# Interface mutations in a minibinder against an archaeal cupin domain

The binder covered a surface of β-strands and adjoining loops on the C-terminal cupin domain of a type II phosphomannose isomerase from a Candidatus Woesearchaeota archaeon. The strands exposed aromatic and aliphatic side chains, bordered by polar and charged ones. All structures and outcomes reported here were computed rather than measured, and they remain plausible but untested predictions.

Target sequence: MKNQDFYSEKRPWGGYTLFADNEQCSVKILEVSGQLSLQSHNYREESWYVVSGKVEVLLGPVFADLDEIKKNLETVELNVGENIFIPVKHIHTMKNLGEKSALILEVSKGEYKEDDIIRYEDIYGRVK

Starting sequence of the 63-residue minibinder: REYLDEEDFEELEERMPGLAKIFKRAIEEVDEKNREEVLKALKRVVELILKAYEEEEREEERQ

Predicted structure:
């Protein structure tokens, strides 16, 4: 039922529906069945709010050294109604902890540039 | 009306703590055109969140 002018996309970890995307902000609903890639943003900050379900979030500052990244990642469980703020230049991911997919509101803000997203391959063995 | 206003933000703070703060941060220092687009999108999202809560309540009542 995406005849309501919203763009949706499927991903290995689930998918998302895009509600707004402009030069300064984006608004998405993520449907998370698996785990997102570990990534950071150079210019955009984000907030994640749990609409339904339960997720585990990893969050920490970017370091050049992989061992420092691992030492400084924090693990947070988020339940319905809880949220987390992801600053620029912070490594982050989330994974579904429930049997049903989790629905997550993602609101991001900042410059939209090509080198904004940095993706970290499966450095912790979480995505297979 | 097509987007959230001040009264809507007050209601959000009471019903869904934390969400209004996210929304207010999202539009802070954003150009007026982009802000209006975002506020419209956020209104649609609130409608979806409320529907999700209603469906969850209905399933709990069946048990």
């Amino acid at each position: 039922m995406k005849n309501q002018d919203f763009y949706s996309e499927k991903r290995p970890w689930g998918g998302y529906t895009l509600f707004a995307d402009n030069e300064q902000c984006s608004v998405k609903i993520l449907e998370v069945s698996g785990q997102l890639s570990l990534q950071s943003h150079n210019y955009r900050e984000e907030s994640w709010y749990v609409v339904s379900g339960k997720v585990e979030v990893l969050l920490g500052p970017v370091f050049a050294d992989l061992d420092e990244i691992k030492k400084n990642l924090e693990t947070v469980e988020l339940n319905v109604g809880e949220n987390i703020f992801i600053p620029v230049k912070h490594i982050h991911t989330m994974k579904n902890l429930g049997e049903k997919s989790a629905l997550i509101l993602e609101v991001s803000k900042g410059e939209y540039k090509e080198d904004d997203i940095i993706r970290y391959e499966d450095i912790y063995g979480r995505v297979k | 009306r097509e987007y959230l206003d001040e009264e809507d933000f007050e209601e959000l703070e009471e019903r869904m703590p934390g969400l209004a703060k996210i929304f207010k941060r999202a539009i802070e220092e954003v150009d007026e055109k982009n802000r209006e687009e975002v506020l419209k999108a956020l209104k649609r999202v609130v409608e979806l969140i409320l529907k999700a809560y209603e469906e969850e309540e209905r399933e709990e009542e069946r048990q």

The binder's second helix laid Leu19 and Ile22 against target Tyr49, while binder Arg25 formed a salt bridge with target Glu45. The following loop ran past target Gln24 and Lys109, and the third helix brought Ala41, Arg44, Val45 and Leu48 onto target Phe19. A script chose the mutations, and each variant was compared with the best design so far, termed the incumbent.

1. Introduced into the starting design, E56L produced a predicted gain in binding. Neither glutamate nor leucine at this third-helix position held a steady contact with the target. Elsewhere, binder Glu37 gained contact with target Ala20 and a hydrogen bond to the backbone of Asp21, while binder Phe23 and Val30 parted from target Leu105 and Cys25, respectively. Leucine may have stabilized the helix, but the contacts offered no clear explanation. The mutation was carried forward.

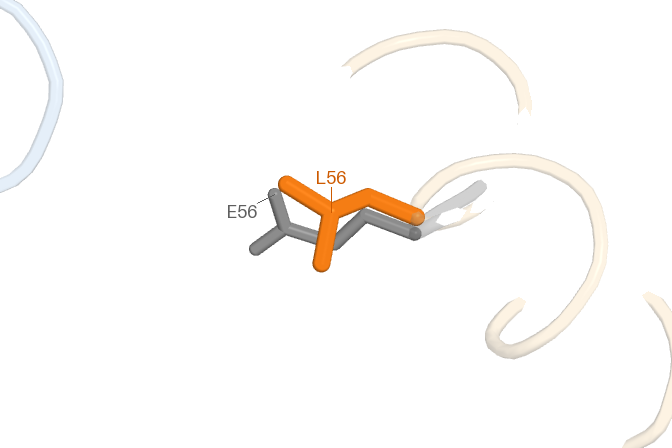
The E56L site, with the old side chain in gray and the new in orange; target residues, blue in other close-ups, lie too far away to be drawn. In every panel, a dashed line is a polar contact in that particular model; the description keeps to bonds found in a majority of the models.

2. The E29Y+D31I substitutions greatly reduced predicted affinity. In the binder's loop, Glu29 had only grazed target Gln24, whereas Asp31 had rested against it and made a backbone hydrogen bond to it. The variant could not be placed reliably on the target and was discarded. Two bulky, less polar side chains may have disturbed the loop, although their effects were not separated.

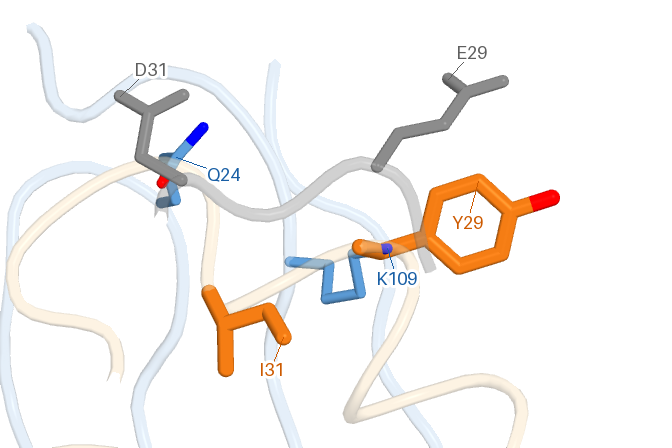
E29Y+D31I, overlaid on the earlier design's pose, with target Gln24 and Lys109.

3. The expected effect of E59D on affinity was negligible. Binder Glu59, late in the third helix, had only just reached target Lys100, and the shorter aspartate made no steady contact. So marginal an interaction apparently contributed little at this stage, and the incumbent stood.

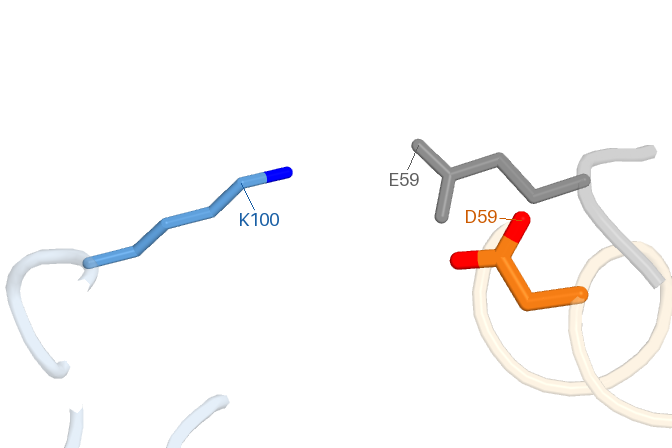
E59D beside target Lys100.

4. In the incumbent, V30R caused a large loss in modelled binding and was rejected. Binder Val30 had lain against target Gln24, but arginine found no lasting partner. Its loop neighbours Glu28 and Asp31 also lost their backbone hydrogen bonds to target Lys109 and Gln24, respectively, although binder Val45 gained contact with target Ile29. A long, charged side chain here probably disrupted the seating of the loop.

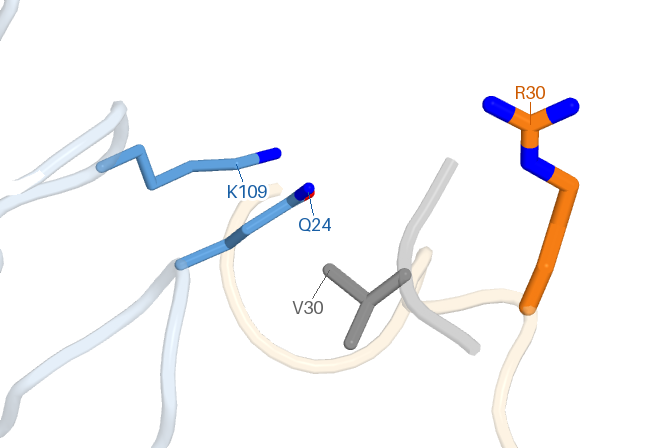
V30R with target Gln24 and Lys109.

5. The R25K+A41V substitutions sharply lowered computed affinity. Binder Arg25 had engaged target Glu45, Phe85 and Lys109, while binder Ala41 had fitted against target Phe19, Ala20 and Val27. No dependable binding arrangement emerged, and the pair was dropped. Since lysine preserved the charge, crowding by the branched valine seemed the likelier cause, though it was not tested alone.

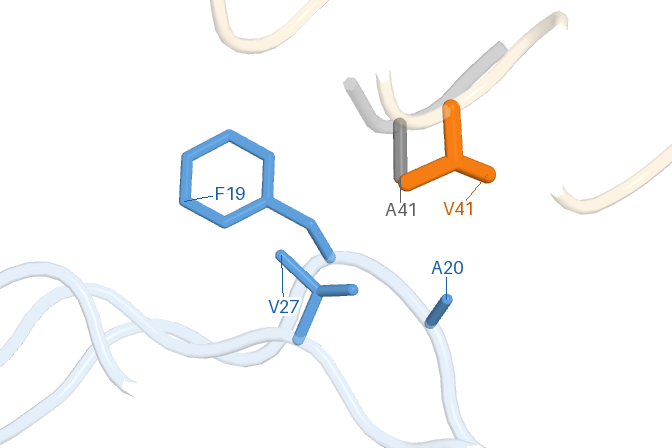
A41V among target Phe19, Ala20 and Val27.

6. No effect on affinity was expected from G18L+R44L. In the second helix, binder Gly18 had brushed target Asn83, and leucine made only glancing contact with that residue and Gly81. Binder Leu44 lay against target Phe6 and Phe19 as arginine had, suggesting that these rings needed a hydrocarbon surface more than a charge. Binder Phe23 and Val30 regained the contacts lost in the first variant, but the incumbent was retained.

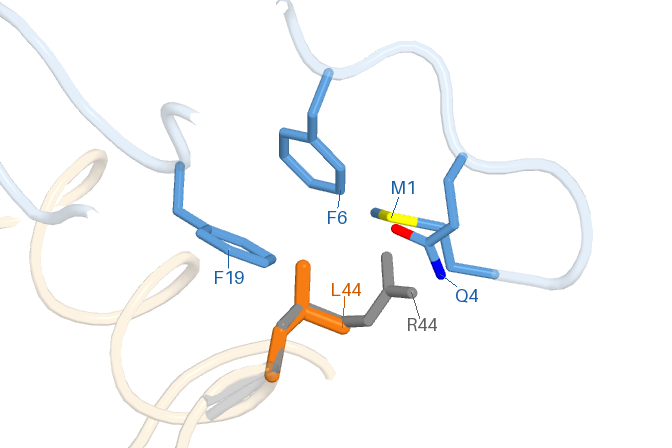
R44L with target Met1, Gln4, Phe6 and Phe19.

7. Introduced together, V30E+I49K produced a large predicted loss in binding. Binder Val30 had contacted target Gln24, and binder Ile49, in the third helix, had covered target Val51. The variant had no trustworthy placement and was set aside. Either new charge could have been responsible, since position 30 had already fared badly with arginine and lysine was a poor chemical match for the target's valine.

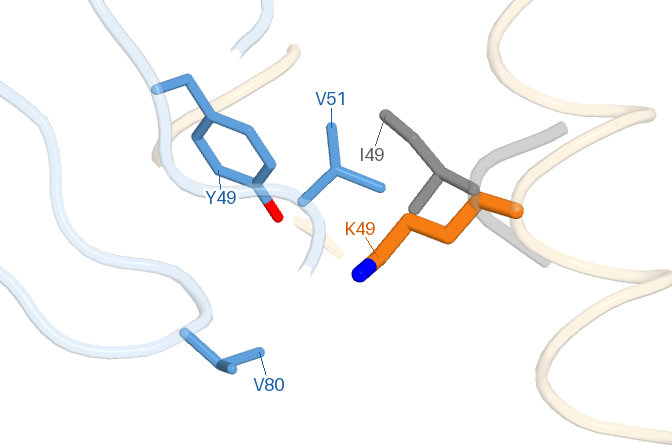
I49K near target Tyr49, Val51 and Val80.

8. The G18I+Y53R substitutions enhanced predicted affinity. Binder Ile18 settled against target Tyr49 and Asn83, where glycine had offered almost no surface. In the third helix, Arg53 preserved the tyrosine's hydrogen bond to target Tyr49 and its contact with Val80. Added packing, a helix steadied by the removal of glycine, or a new positive charge on an acidic binder could each have helped. Neither mutation could be credited alone, and both were carried forward.

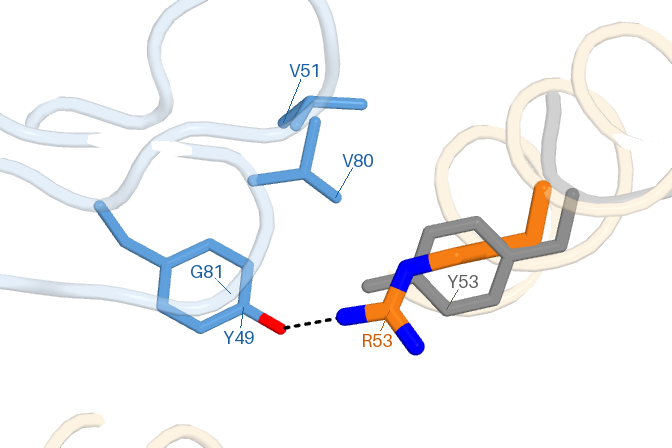
Y53R with target Tyr49, Val51, Val80 and Gly81.

9. The modelled effect of I18K on affinity was neutral. Lysine gave up the isoleucine's packing against target Tyr49 and Asn83 and merely skimmed Gly81 and Asn83. That packing was therefore unlikely to be the sole source of the preceding gain. The incumbent kept Ile18.

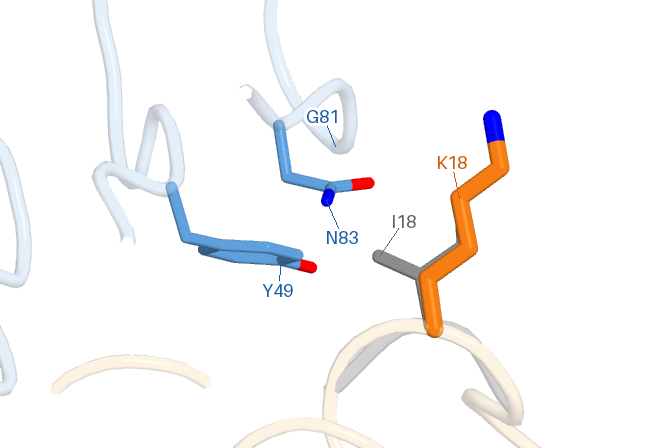
I18K near target Tyr49, Gly81 and Asn83.

10. Placed in the incumbent, I18Q+K33R produced no net change in predicted binding. Binder Gln18 exchanged nonpolar packing for a hydrogen bond to target Asn83. At the start of the third helix, Arg33 did not maintain the salt bridge that lysine had made with target Glu23. Either the changes offset each other or both were minor, and neither was adopted.

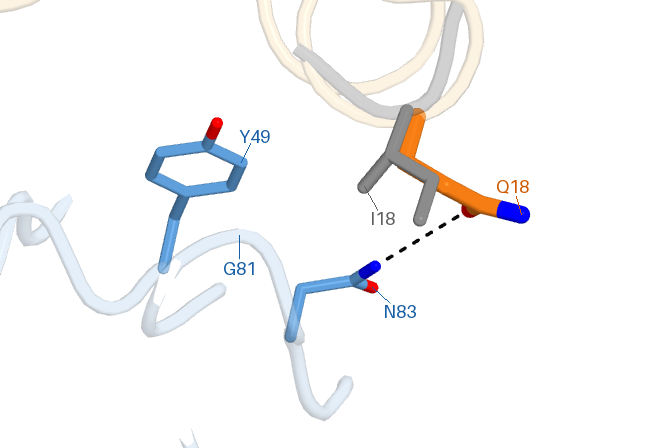
I18Q with target Tyr49, Gly81 and Asn83.

11. The R25S+D31S substitutions were neutral with respect to computed affinity. Binder Ser25 hydrogen-bonded to target Lys109 but lacked the arginine's salt bridge with Glu45 and contact with Phe85. Binder Ser31 kept hydrogen bonding to target Gln24 while removing a negative charge near target Glu23. Among other adjustments, binder Glu29 came against target Gln24 and Lys109, and binder Glu28 lost its backbone bond to the latter. The salt bridge thus appeared dispensable, at least alongside this relief of repulsion. The incumbent was unchanged.

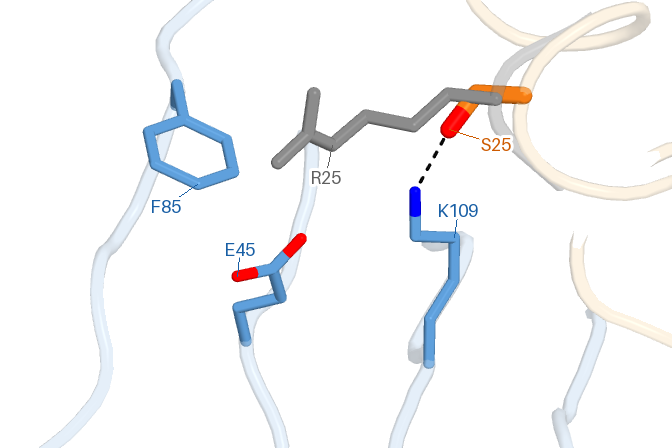
R25S with target Glu45, Phe85 and Lys109.

12. The predicted effect of I27T+E37Y on affinity was detrimental. In the second helix, Thr27 lost the isoleucine's faint contact with target Lys109. Binder Tyr37 spread over target Ala20, Asp21 and Asn22, keeping the glutamate's hydrogen bond to the Asp21 backbone but not that to Asn22, which bonded to binder Asn34 instead. Binder Ala41 also parted from target Val27. The cost may have come from this rearrangement or from threonine weakening the helix, and the pair was not kept.

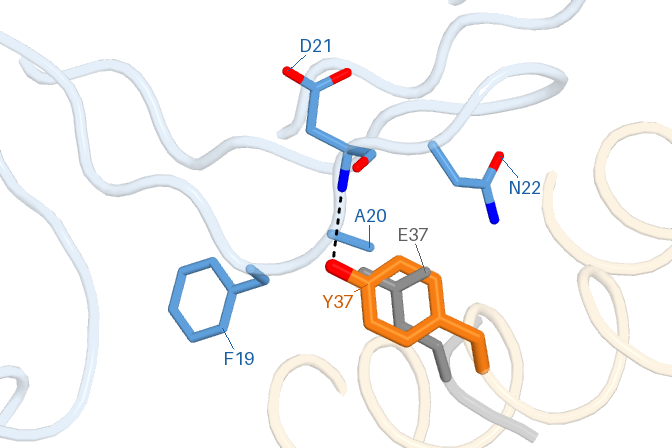
E37Y alongside target Phe19, Ala20, Asp21 and Asn22.

13. Added to the incumbent, A41M+E59D brought a large loss in computed binding. Binder Ala41 had sat close against target Phe19, Ala20 and Val27, and binder Glu59 by now formed a salt bridge with target Lys100. The variant's position on the target was uncertain, and it was discarded. Together with the fifth variant, this suggested little room at position 41, although a second mutation confounded both comparisons.

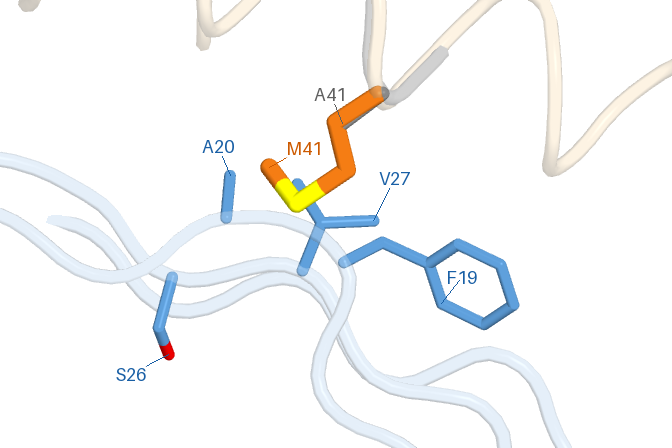
A41M, overlaid on the earlier design's pose, with target Phe19, Ala20, Ser26 and Val27.

14. The L19W+E59V substitutions strongly reduced modelled affinity. Binder Leu19 had rested on target Tyr49, whereas tryptophan met target Ile29 and Val51, and the binder shifted. Its Ile18 left target Tyr49 and Asn83 for Val80, and its Ile22 lost target Ser47 while gaining Val51 and Gly81. Binder Val59 could not form the salt bridge to target Lys100. The large indole plausibly displaced the second helix, though the lost charge may also have mattered. Both mutations were rejected.

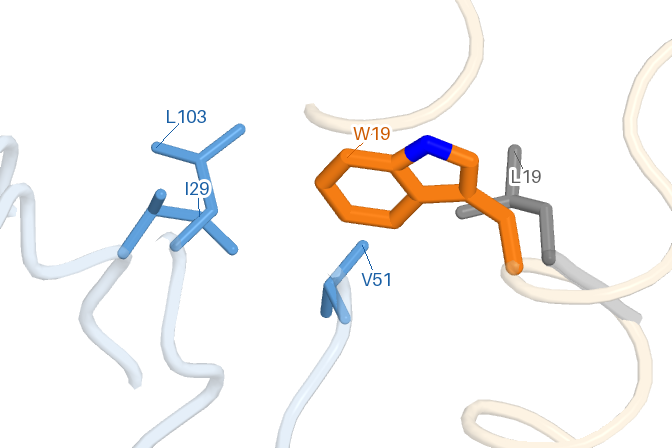
L19W, with the earlier binder overlaid on the new pose, near target Ile29, Val51 and Leu103.

15. The expected effect of I27D+N34Q on affinity was severely detrimental. Binder Ile27 had scarcely reached target Lys109, but binder Asn34 had lain against target Asn22 and hydrogen-bonded to Glu23 and Gln24. No reliable complex was obtained, and the incumbent remained. The longer glutamine may have misaligned these bonds, or aspartate may have destabilized the binder's own fold.

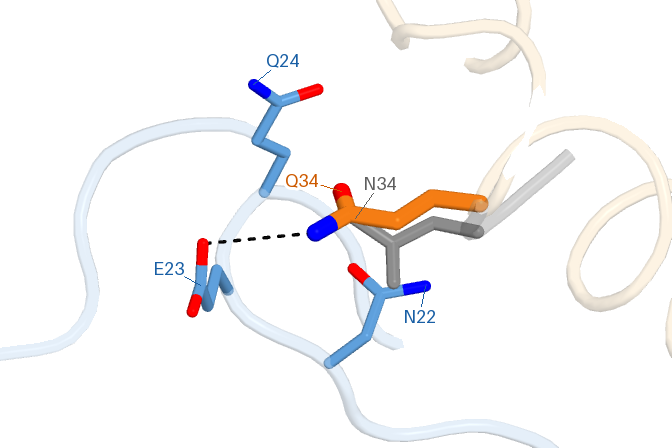
N34Q with target Asn22, Glu23 and Gln24.

16. Introduced alone, I22W produced a large loss in predicted binding and was not retained. Tryptophan kept the isoleucine's contacts with target Ser47, Tyr49, Asn83 and Val107, and added Trp48 and Leu105. Binder Arg25, however, lost its hold on target Glu45, Phe85 and Lys109, the last of which paired with binder Glu29. Because replacing Arg25 had been tolerated in the eleventh variant, overfilling at the centre of the interface was a likelier explanation than the broken salt bridge alone.

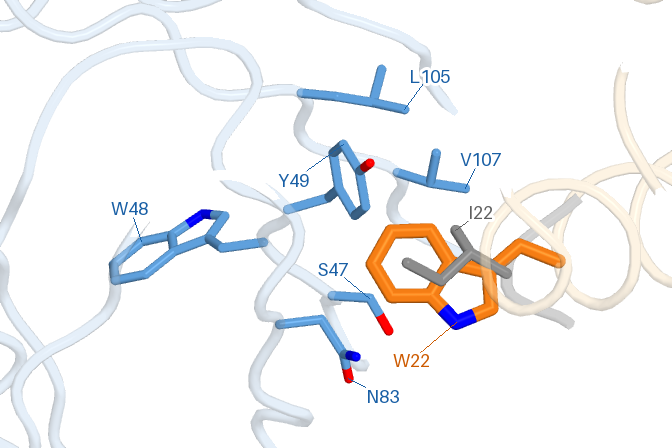
I22W among target Ser47, Trp48, Tyr49, Asn83, Leu105 and Val107.

17. The A26L+V30L substitutions raised predicted affinity. Binder Ala26, in the second helix, and Val30, in the loop, had made only tenuous contacts in the incumbent. Leu26 now pressed against target Cys25 and Val107, and Leu30 against target Gln24 and Cys25. Meanwhile, binder Val38 lost target Cys25, and binder Ala41 lost target Ala20 and Val27. The leucines probably filled spare room around Cys25 well enough to outweigh these losses, although their separate shares were unknown. Both were carried forward.

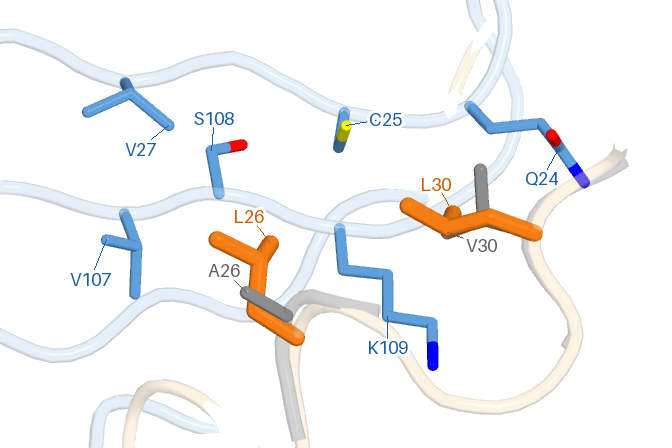
A26L+V30L with target Gln24, Cys25, Val27, Val107, Ser108 and Lys109.

The best design overall combined G18I+A26L+V30L+Y53R+E56L. It was predicted to bind far better than the starting design, and its interface was modelled with confidence.

Final sequence: REYLDEEDFEELEERMPILAKIFKRLIEELDEKNREEVLKALKRVVELILKAREELEREEERQ

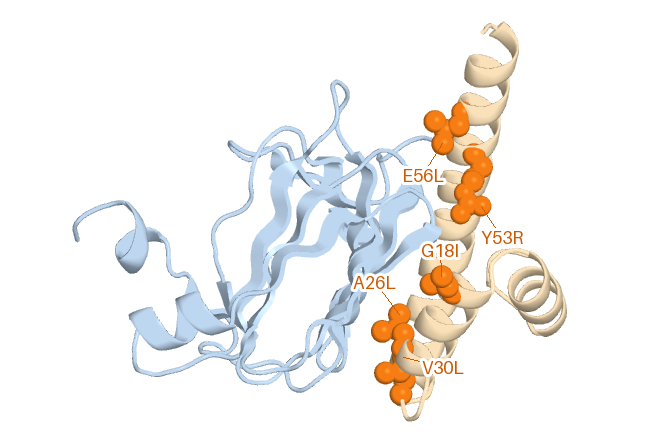
The final complex, with the target in pale blue, the binder in pale orange and the side chains that differ from the start as orange spheres.

Taken together, the predictions favored medium-sized aliphatic side chains over the target's strands. Binder Leu19 and Ile22 covered target Tyr49, binder Val45 and Ile49 met target Phe19 and Val51, respectively, and the paired leucines at binder positions 26 and 30 flanked target Cys25. At the polar rim, the favored design kept binder Asn34 and Glu37 hydrogen-bonded to the target stretch from Asp21 to Gln24, the loop bonded to target Gln24 and Lys109, and binder Arg53 bonded to target Tyr49. Leucine was also preferred to glutamate at binder position 56, away from the interface. Binder position 18 accepted varied chemistry, and positions 25, 31, 33 and 44 each tolerated a replacement within a pair.

The predictions most clearly disfavored tryptophan at binder position 22 and arginine at 30. Paired mutations also cautioned, less conclusively, against tryptophan at 19, enlarging Ala41, placing glutamate at 30 or lysine at 49, and substituting bulkier residues at 29, 31, 34 or 37. What they favored was modest nonpolar enlargement where room remained, with the hydrogen bonds of the rim left intact.